# Substitutions in a minibinder against an antibiotic biosynthesis monooxygenase

The target was the antibiotic biosynthesis monooxygenase of a Thermoleophilaceae bacterium.

Target sequence: MSAAGGASADGLAILVPWVANPFRGDKFESAWLPAAEAALDFGATGWAFFRSKEGLLDFSQWAFFEAKLDFERYWYSDEISAAREQASGLYQVPVLPIYYVIAGMGSLSPAQPSAG

Starting binder sequence: SLEEEARAAVDRLKERSQELLGDMLKEFEIDLDFKLLRRDGAYFALVEIKPKQDKSNDLDYIAFVFRDGRLHIAEASAKDPEEKVKVFGEVLN

Structure prediction before any mutation:
């Protein structure tokens, strides 16, 4: 039984900053979106994939995991390695994940603990 | 003639594209192919955008209508239309 409505966040937030190649922002977005969501298959507790309104080629991928090892299993998995190769030519390298300890987070509709 | 004026405008578009975009085109190995077209009595410039590193074969372009002595953006293909309009809007300035 989890504690109800805890105010603090646990775990790790990982930012993967992406820059699409010129004239390939829409194509990169479409190609990478499923791979960003696939973090859930590797134990991620959340994900987001943002495209900058200021720089039309700039993206931020966020993944939330309880442990760095789980993100690394996602990132270096055969599935995600193949996805990066399939998207080759659409984005600029190097692509370097940045790890954060979560100092706080929230929403207007906080998640509820699972009943079961 | 109108054709000669439109051709000159396309040549200037090509020169301006190289001036403003040349380093980026070289770095990312992007070819631009410039064409003058005539359709329904009007002249258009078509610029096809061909990144060599992209494994897709998608055709990508922006088109300009020649009107009142100038090129005006007329159409951009569905891939990144806002970026193309922004980039080539700067080239037209």
């Amino acid at each position: 039984m989890s504690a109800a409505g805890g105010a603090s966040a646990d775990g790790l937030a990982i930012l993967v900053p992406w820059v699409a190649n010129p004239f390939r922002g829409d194509k990169f977005e479409s190609a990478w979106l499923p791979a960003a969501e696939a973090a859930l298959d590797f134990g991620a507790t959340g994900w987001a994939f943002f495209r900058s309104k200021e720089g039309l080629l700039d993206f931020s991928q966020w993944a939330f995991f309880e442990a760095k090892l789980d993100f690394e299993r996602y990132w270096y998995s055969d599935e995600i390695s193949a996805a990066r190769e399939q998207a080759s030519g659409l984005y600029q390298v190097p692509v370097l994940p940045i790890y954060y300890v979560i100092a706080g987070m929230g929403s207007l509709s906080p998640a509820q603990p699972s009943a079961g | 003639s109108l054709e000669e004026e439109a051709r000159a405008a396309v040549d200037r578009l090509k020169e301006r594209s190289q001036e403003l975009l040349g380093d980026m085109l070289k770095e990312f190995e992007i070819d631009l192919d410039f064409k003058l077209l005539r359709r329904d009595g009007a002249y258009f410039a078509l610029v096809e955008i061909k990144p060599k590193q992209d494994k897709s074969n998608d055709l990508d372009y922006i088109a300009f209508v020649f009107r009142d002595g100038r090129l005006h953006i007329a159409e951009a293909s569905a891939k990144d239309p806002e970026e193309k309009v922004k980039v080539f809007g700067e080239v037209l300035n």

All structures and binding outcomes here were computed rather than measured.

## Trial 1: Aspartate in place of Phe28 and Pro81

These two binder substitutions probably left the target bound far less tightly. Phe28, in the binder's first helix, had rested against target Asn21, Pro22 and Gln92, whereas Pro81 had only grazed target Asp26. The variant could not be placed reliably. Trading aromatic packing for a small charged group was a plausible cause, although neither substitution was tested alone.

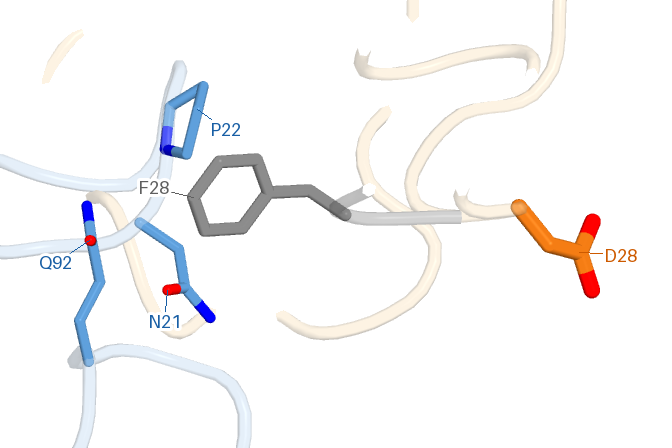
Aspartate (orange) in place of Phe28 (gray), overlaid on the earlier pose, with target Asn21, Pro22 and Gln92 (blue). Dashes in these pictures mark polar contacts in a single prediction; the text follows the consensus of the predictions, so the two can differ.

## Trial 2: Phenylalanine in place of Asp58 and Ala78

Once both phenylalanines were introduced, the predicted interaction weakened greatly. Of these two binder loop residues, Asp58 had formed a salt bridge with target Lys27, and Ala78 had lightly brushed target Asp26. No dependable complex emerged, so the lost charge pair and the added bulk both remained possible explanations.

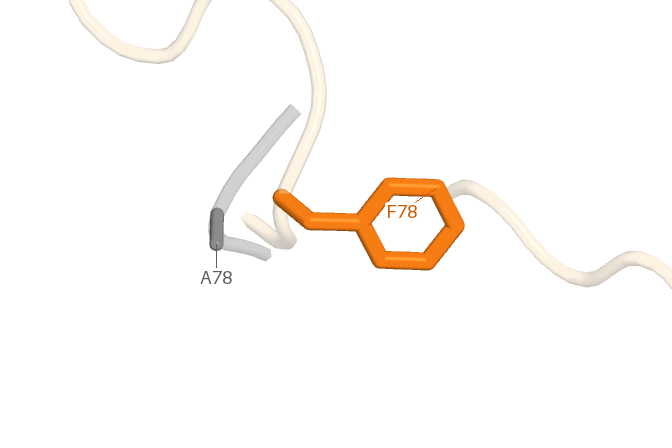
Phenylalanine in place of Ala78, overlaid on the earlier pose, with no target residue near enough to draw.

## Trial 3: Glutamate in place of Asp31, alanine in place of Pro51

Predicted binding after these substitutions was stronger, and both entered the running best. Binder position 31, in the first strand, made no lasting target contact with either side chain. In the second strand, Pro51 had packed against target Arg24, which alanine scarcely reached. The smaller residue may have given the arginine room to settle among nearby binder carboxylates, but its contribution was not isolated.

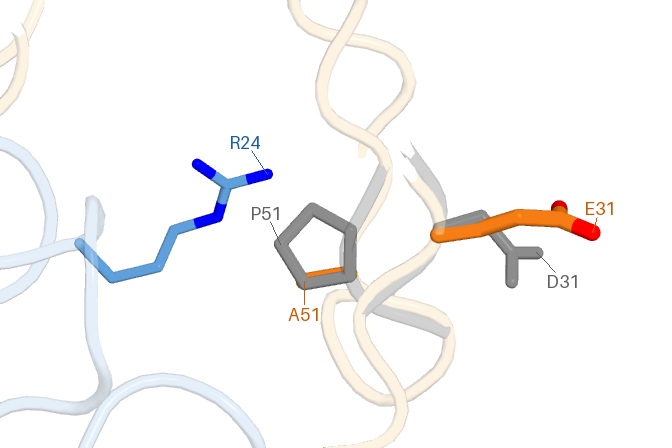
Alanine in place of Pro51 and glutamate in place of Asp31, with target Arg24.

## Trial 4: Glutamate in place of Asp58, leucine in place of Lys84

This variant was expected to bind less avidly than the running best. Glu58 kept the salt bridge to target Lys27, packed against it and added a backbone hydrogen bond with target Arg24. Leu84, in the second helix, lay against target Phe23 as lysine had. However, binder Asp80 lost its packing on target Gly25 and Asp26 and its salt bridge to Arg51, which may have outweighed the local gains.

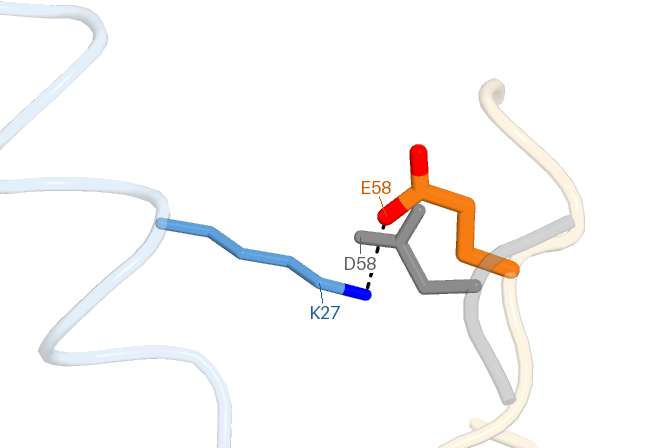
Glutamate in place of Asp58, with target Lys27.

## Trial 5: Alanine in place of Pro81, aspartate in place of Glu83

In predicted binding, this second-helix variant was impaired. Alanine gave up proline's faint contact with target Asp26. Asp83 preserved glutamate's packing on target Phe23 and the hydrogen bond to its backbone, but no longer reached target Leu57. The shorter side chain or the loss of proline's rigidity may have been responsible, despite new packing between binder Asp80 and target Arg24.

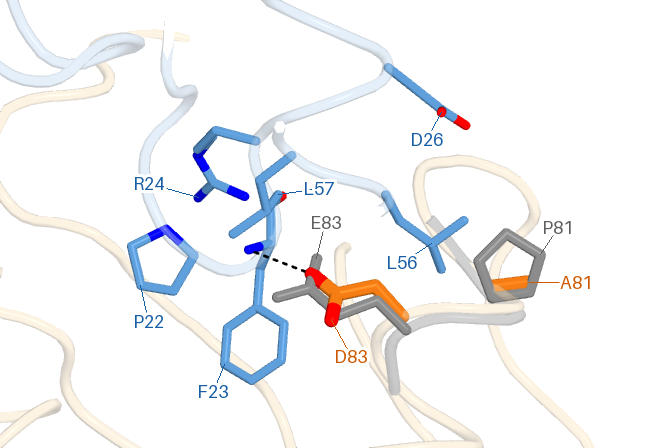
Aspartate in place of Glu83 and alanine in place of Pro81, with target residues including Phe23, Asp26 and Leu57.

## Trial 6: Lysine in place of Phe28, histidine in place of Asp80

The pair was predicted to leave the binder holding the target far less tightly, and yielded no trustworthy arrangement. From its loop, Asp80 had hydrogen-bonded to the backbone of target Gly25 and Asp26 and paired with Arg51, despite lying near the like charge of Asp26. Histidine could not supply that salt bridge, while lysine removed the ring that had met target Asn21, Pro22 and Gln92. Either loss could have mattered.

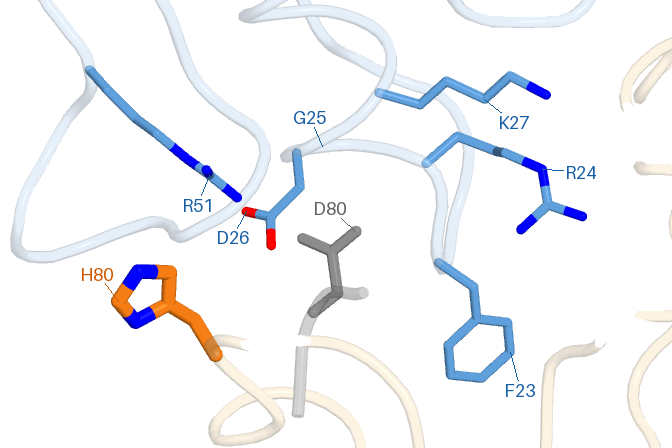
Histidine in place of Asp80, overlaid on the earlier pose, with target residues including Gly25, Asp26 and Arg51.

## Trial 7: Leucine in place of Ala51, tyrosine in place of Asp54

With these substitutions, the modelled interaction weakened. Binder loop residue Asp54 had packed against target Arg24, Lys27 and Leu90, forming salt bridges with the first two. Tyrosine retained only the packing on Arg24 and Lys27. Leu51 pressed against Arg24, which alanine had hardly touched, and binder Asp60 lost its bridge to that arginine. Packing seemed a poor replacement for charge pairing at this basic patch.

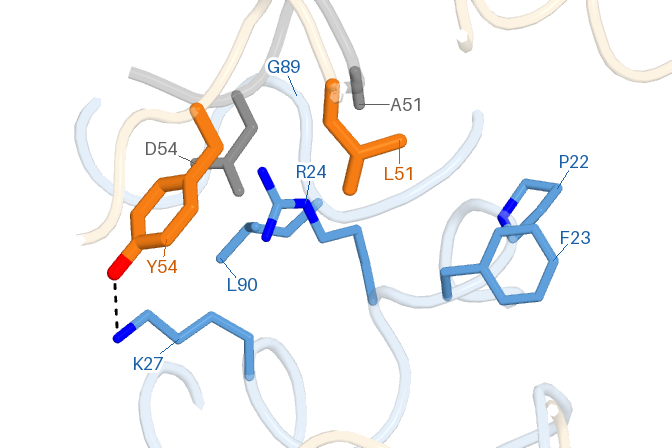
Tyrosine in place of Asp54 and leucine in place of Ala51, with target residues including Arg24, Lys27 and Leu90.

## Trial 8: Leucine in place of Gln53

Computed binding after this substitution was stronger, and leucine was carried forward. Both side chains at this binder loop position only skimmed target Asn21, Ser88 and Gly89, so the contacts did not explain the gain.

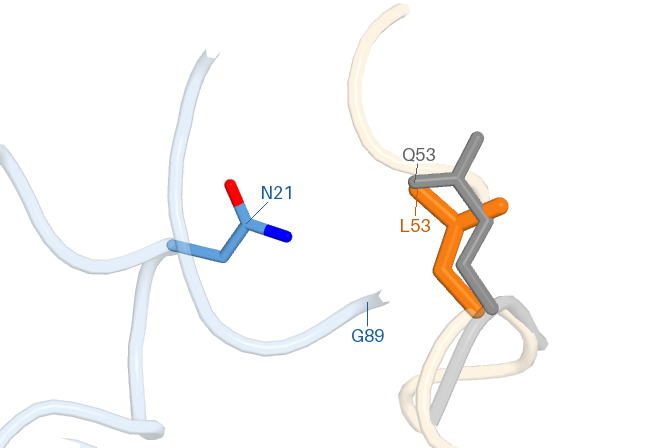
Leucine in place of Gln53, with target Asn21 and Gly89.

## Trial 9: Alanine in place of Glu4

The variant was predicted to bind about as well as the running best and was not retained. Neither residue at this first-helix position engaged the target consistently, which suggested that the charge was dispensable.

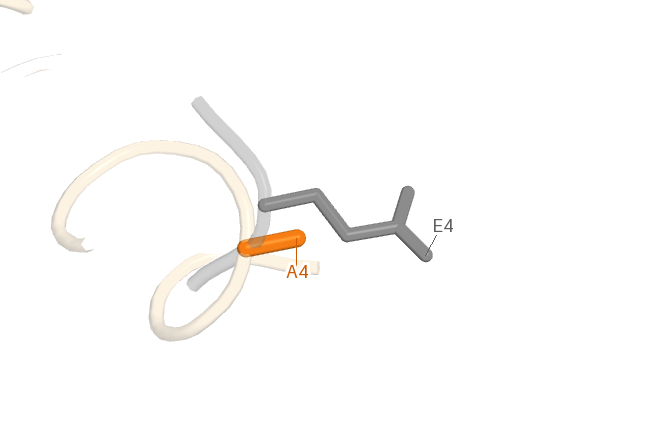
Alanine in place of Glu4, with no target residue close enough to show.

## Trial 10: Alanine in place of Glu4, phenylalanine in place of Leu71

In modelled binding, this variant was essentially unchanged, and the running best stood. Like position 4, binder position 71 in the fourth strand had no persistent target contact before or after substitution.

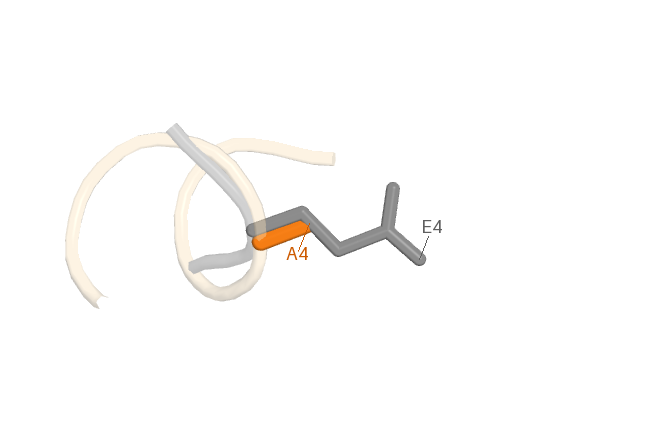
Alanine in place of Glu4 in the double variant, with no target residue within drawing range.

## Trial 11: Histidine in place of Ile49

Histidine left the binder attached less tightly in the prediction. From the second strand it still packed against target Phe23, as isoleucine had. The polar imidazole was presumably a poorer partner for that hydrophobic ring than a branched aliphatic chain.

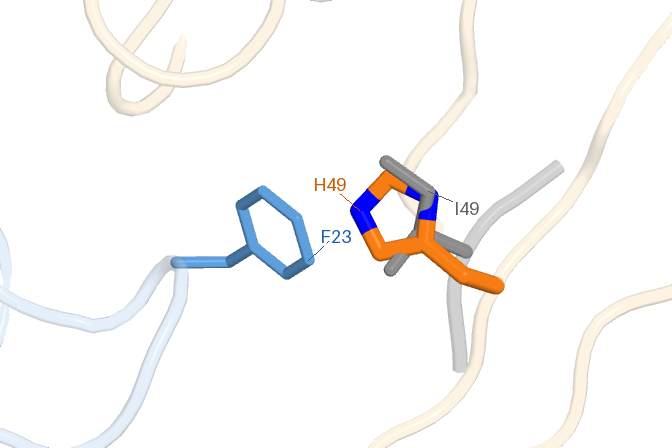
Histidine in place of Ile49, with target Phe23.

## Trial 12: Glutamate in place of Asp58 and Lys84

Once both glutamates were present, the computed interaction weakened. Position 58 kept its salt bridge to target Lys27, and position 84 its packing on target Phe23. Binder Asp60 gained a bridge to Lys27, and binder Phe88 met Phe23. Against this, binder Asp54 lost its packing on Lys27, Ser56 its hydrogen bond to that lysine, and Asp80 its bond to the backbone of target Gly25. As in trial 4, disturbed loop contacts may have cost more than the new ones supplied.

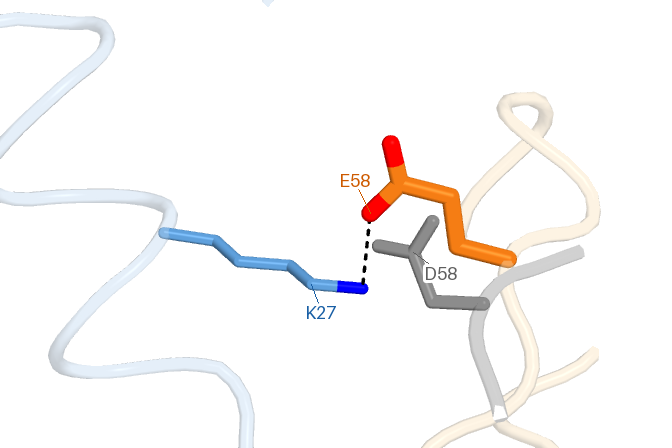
Glutamate in place of Asp58, beside target Lys27.

## Trial 13: Alanine in place of Val10, glutamine in place of Leu20

Binding was predicted to be stronger after these substitutions, and both joined the running best. Neither first-helix position held a target contact before or after, but binder Asn57 gained a hydrogen bond to target Arg24. The benefit may have been indirect, through a small adjustment of the fold.

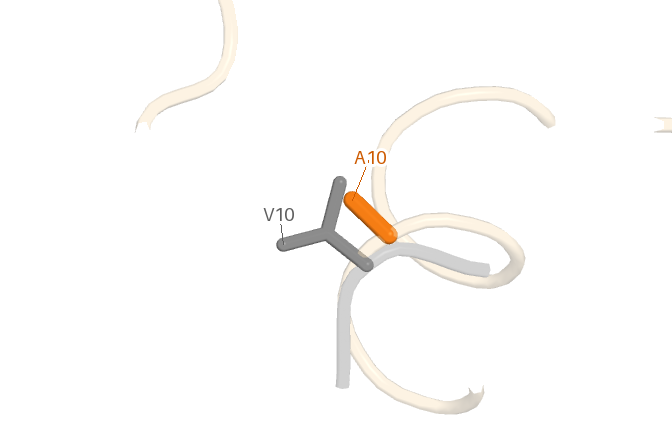
Alanine in place of Val10, with no target residue near enough to appear.

## Trial 14: Alanine in place of Ile49

This variant was expected to bind far less avidly than the running best. Isoleucine had supported target Phe23, and with alanine no binding mode was assigned confidently. A methyl group probably left that ring poorly covered. Together with the histidine result, this suggested a need for both bulk and hydrophobicity.

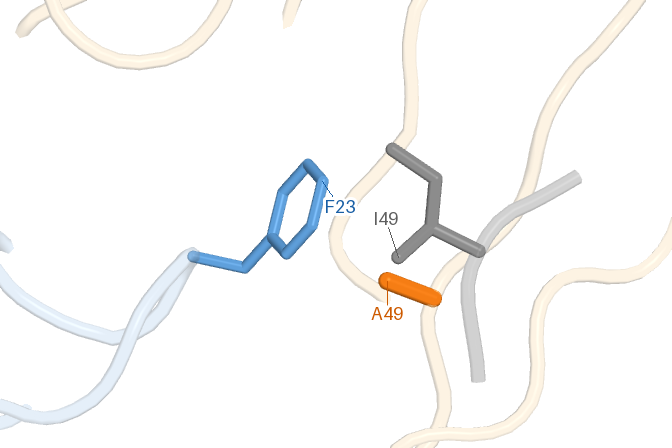
Alanine in place of Ile49, with target Phe23.

## Trial 15: Glutamate in place of Ile49 and Leu53

Predicted binding was severely impaired, and the complex was uncertain. Charged groups replaced the isoleucine against target Phe23 and the leucine bordering target Asn21, Ser88 and Gly89. The cost of burying a carboxylate would fit the other results at position 49, although position 53 may have contributed.

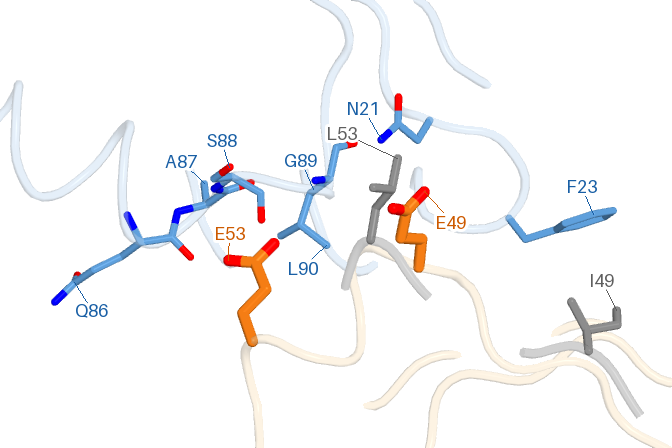
Glutamate in place of Ile49 and Leu53, overlaid on the earlier pose, with target residues including Asn21, Phe23, Ser88 and Gly89.

## Trial 16: Valine in place of Ile30 and Asp60

The two valines were predicted to loosen binding greatly. In the binder's first strand, Ile30 had lain against target Pro22 and Phe23, and in the third, Asp60 had paired with target Arg24. Without a reliable complex or single substitutions, reduced packing could not be distinguished from the lost charge as a cause.

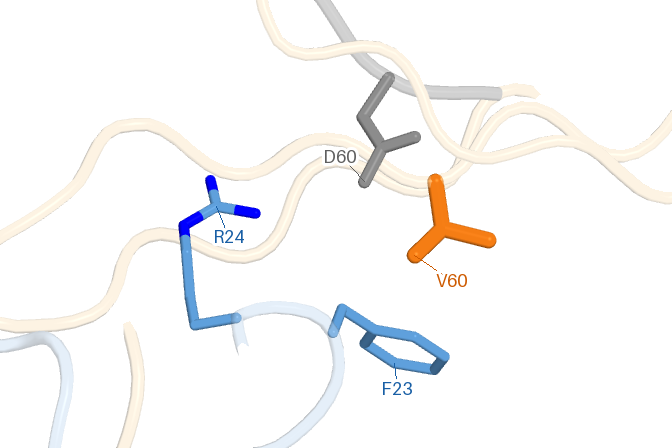
Valine in place of Asp60, overlaid on the earlier pose, with target Phe23 and Arg24.

## Trial 17: Tryptophan in place of Phe28, aspartate in place of Glu83

Once these were introduced, the modelled interaction weakened sharply, leaving no convincing placement. Tryptophan may have been too large for phenylalanine's site against target Asn21, Pro22 and Gln92. However, Glu83 had contacted target Phe23 and Leu57, and shortening it had also accompanied the decline in trial 5.

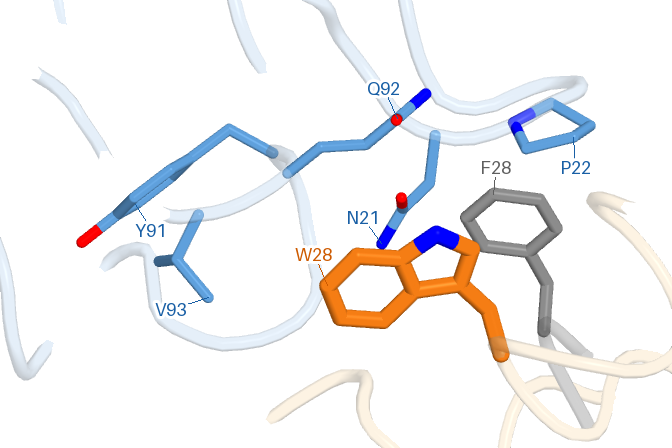
Tryptophan in place of Phe28, with target residues including Asn21, Pro22 and Gln92.

## Trial 18: Arginine in place of Asn57

Predicted binding after this substitution was far weaker, with no well-defined complex. The binder's loop asparagine had hydrogen-bonded to target Arg24. A long cationic side chain probably disrupted that bond and was repelled by target Arg24 and Lys27.

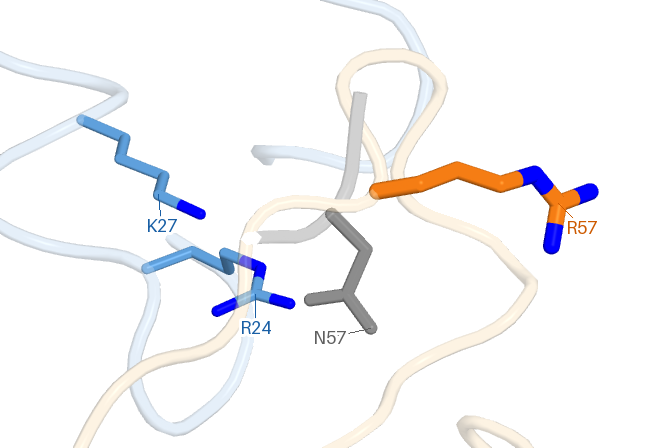
Arginine in place of Asn57, with target Arg24 and Lys27.

## The final design and the target's preferences

The best design came from trial 13 and was predicted to bind far better than the start. It carried glutamate in place of Asp31, alanine in place of Pro51 and Val10, leucine in place of Gln53, and glutamine in place of Leu20.

Final sequence: SLEEEARAAADRLKERSQEQLGDMLKEFEIELDFKLLRRDGAYFALVEIKAKLDKSNDLDYIAFVFRDGRLHIAEASAKDPEEKVKVFGEVLN

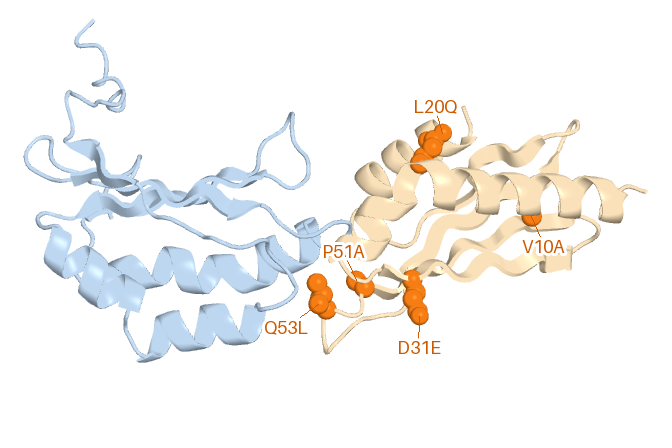
The final complex, with the target pale blue, the binder pale orange and the substituted side chains as orange spheres.

The predictions favored a hydrophobic surface around target Pro22 and Phe23, supplied by binder Met24, Phe28, Ile30, Ile49 and Val87, with the clearest evidence for a bulky aliphatic residue at position 49. Facing target Arg24 and Lys27, they favored the binder's compact acidic or polar Asp54, Ser56, Asn57 and Asp60. Binder Asp80 anchored target Gly25, Asp26 and Arg51, while Glu83 was long enough to span target Phe23 and Leu57.

The predictions disfavored small or polar residues at binder position 49 and arginine at 57. Less certainly, because the substitutions came in pairs, they also disfavored replacing Phe28, removing interface aspartates, lengthening Asp58 or shortening Glu83. The gains came from substitutions at the margin of the interface or away from it, with the central contacts preserved.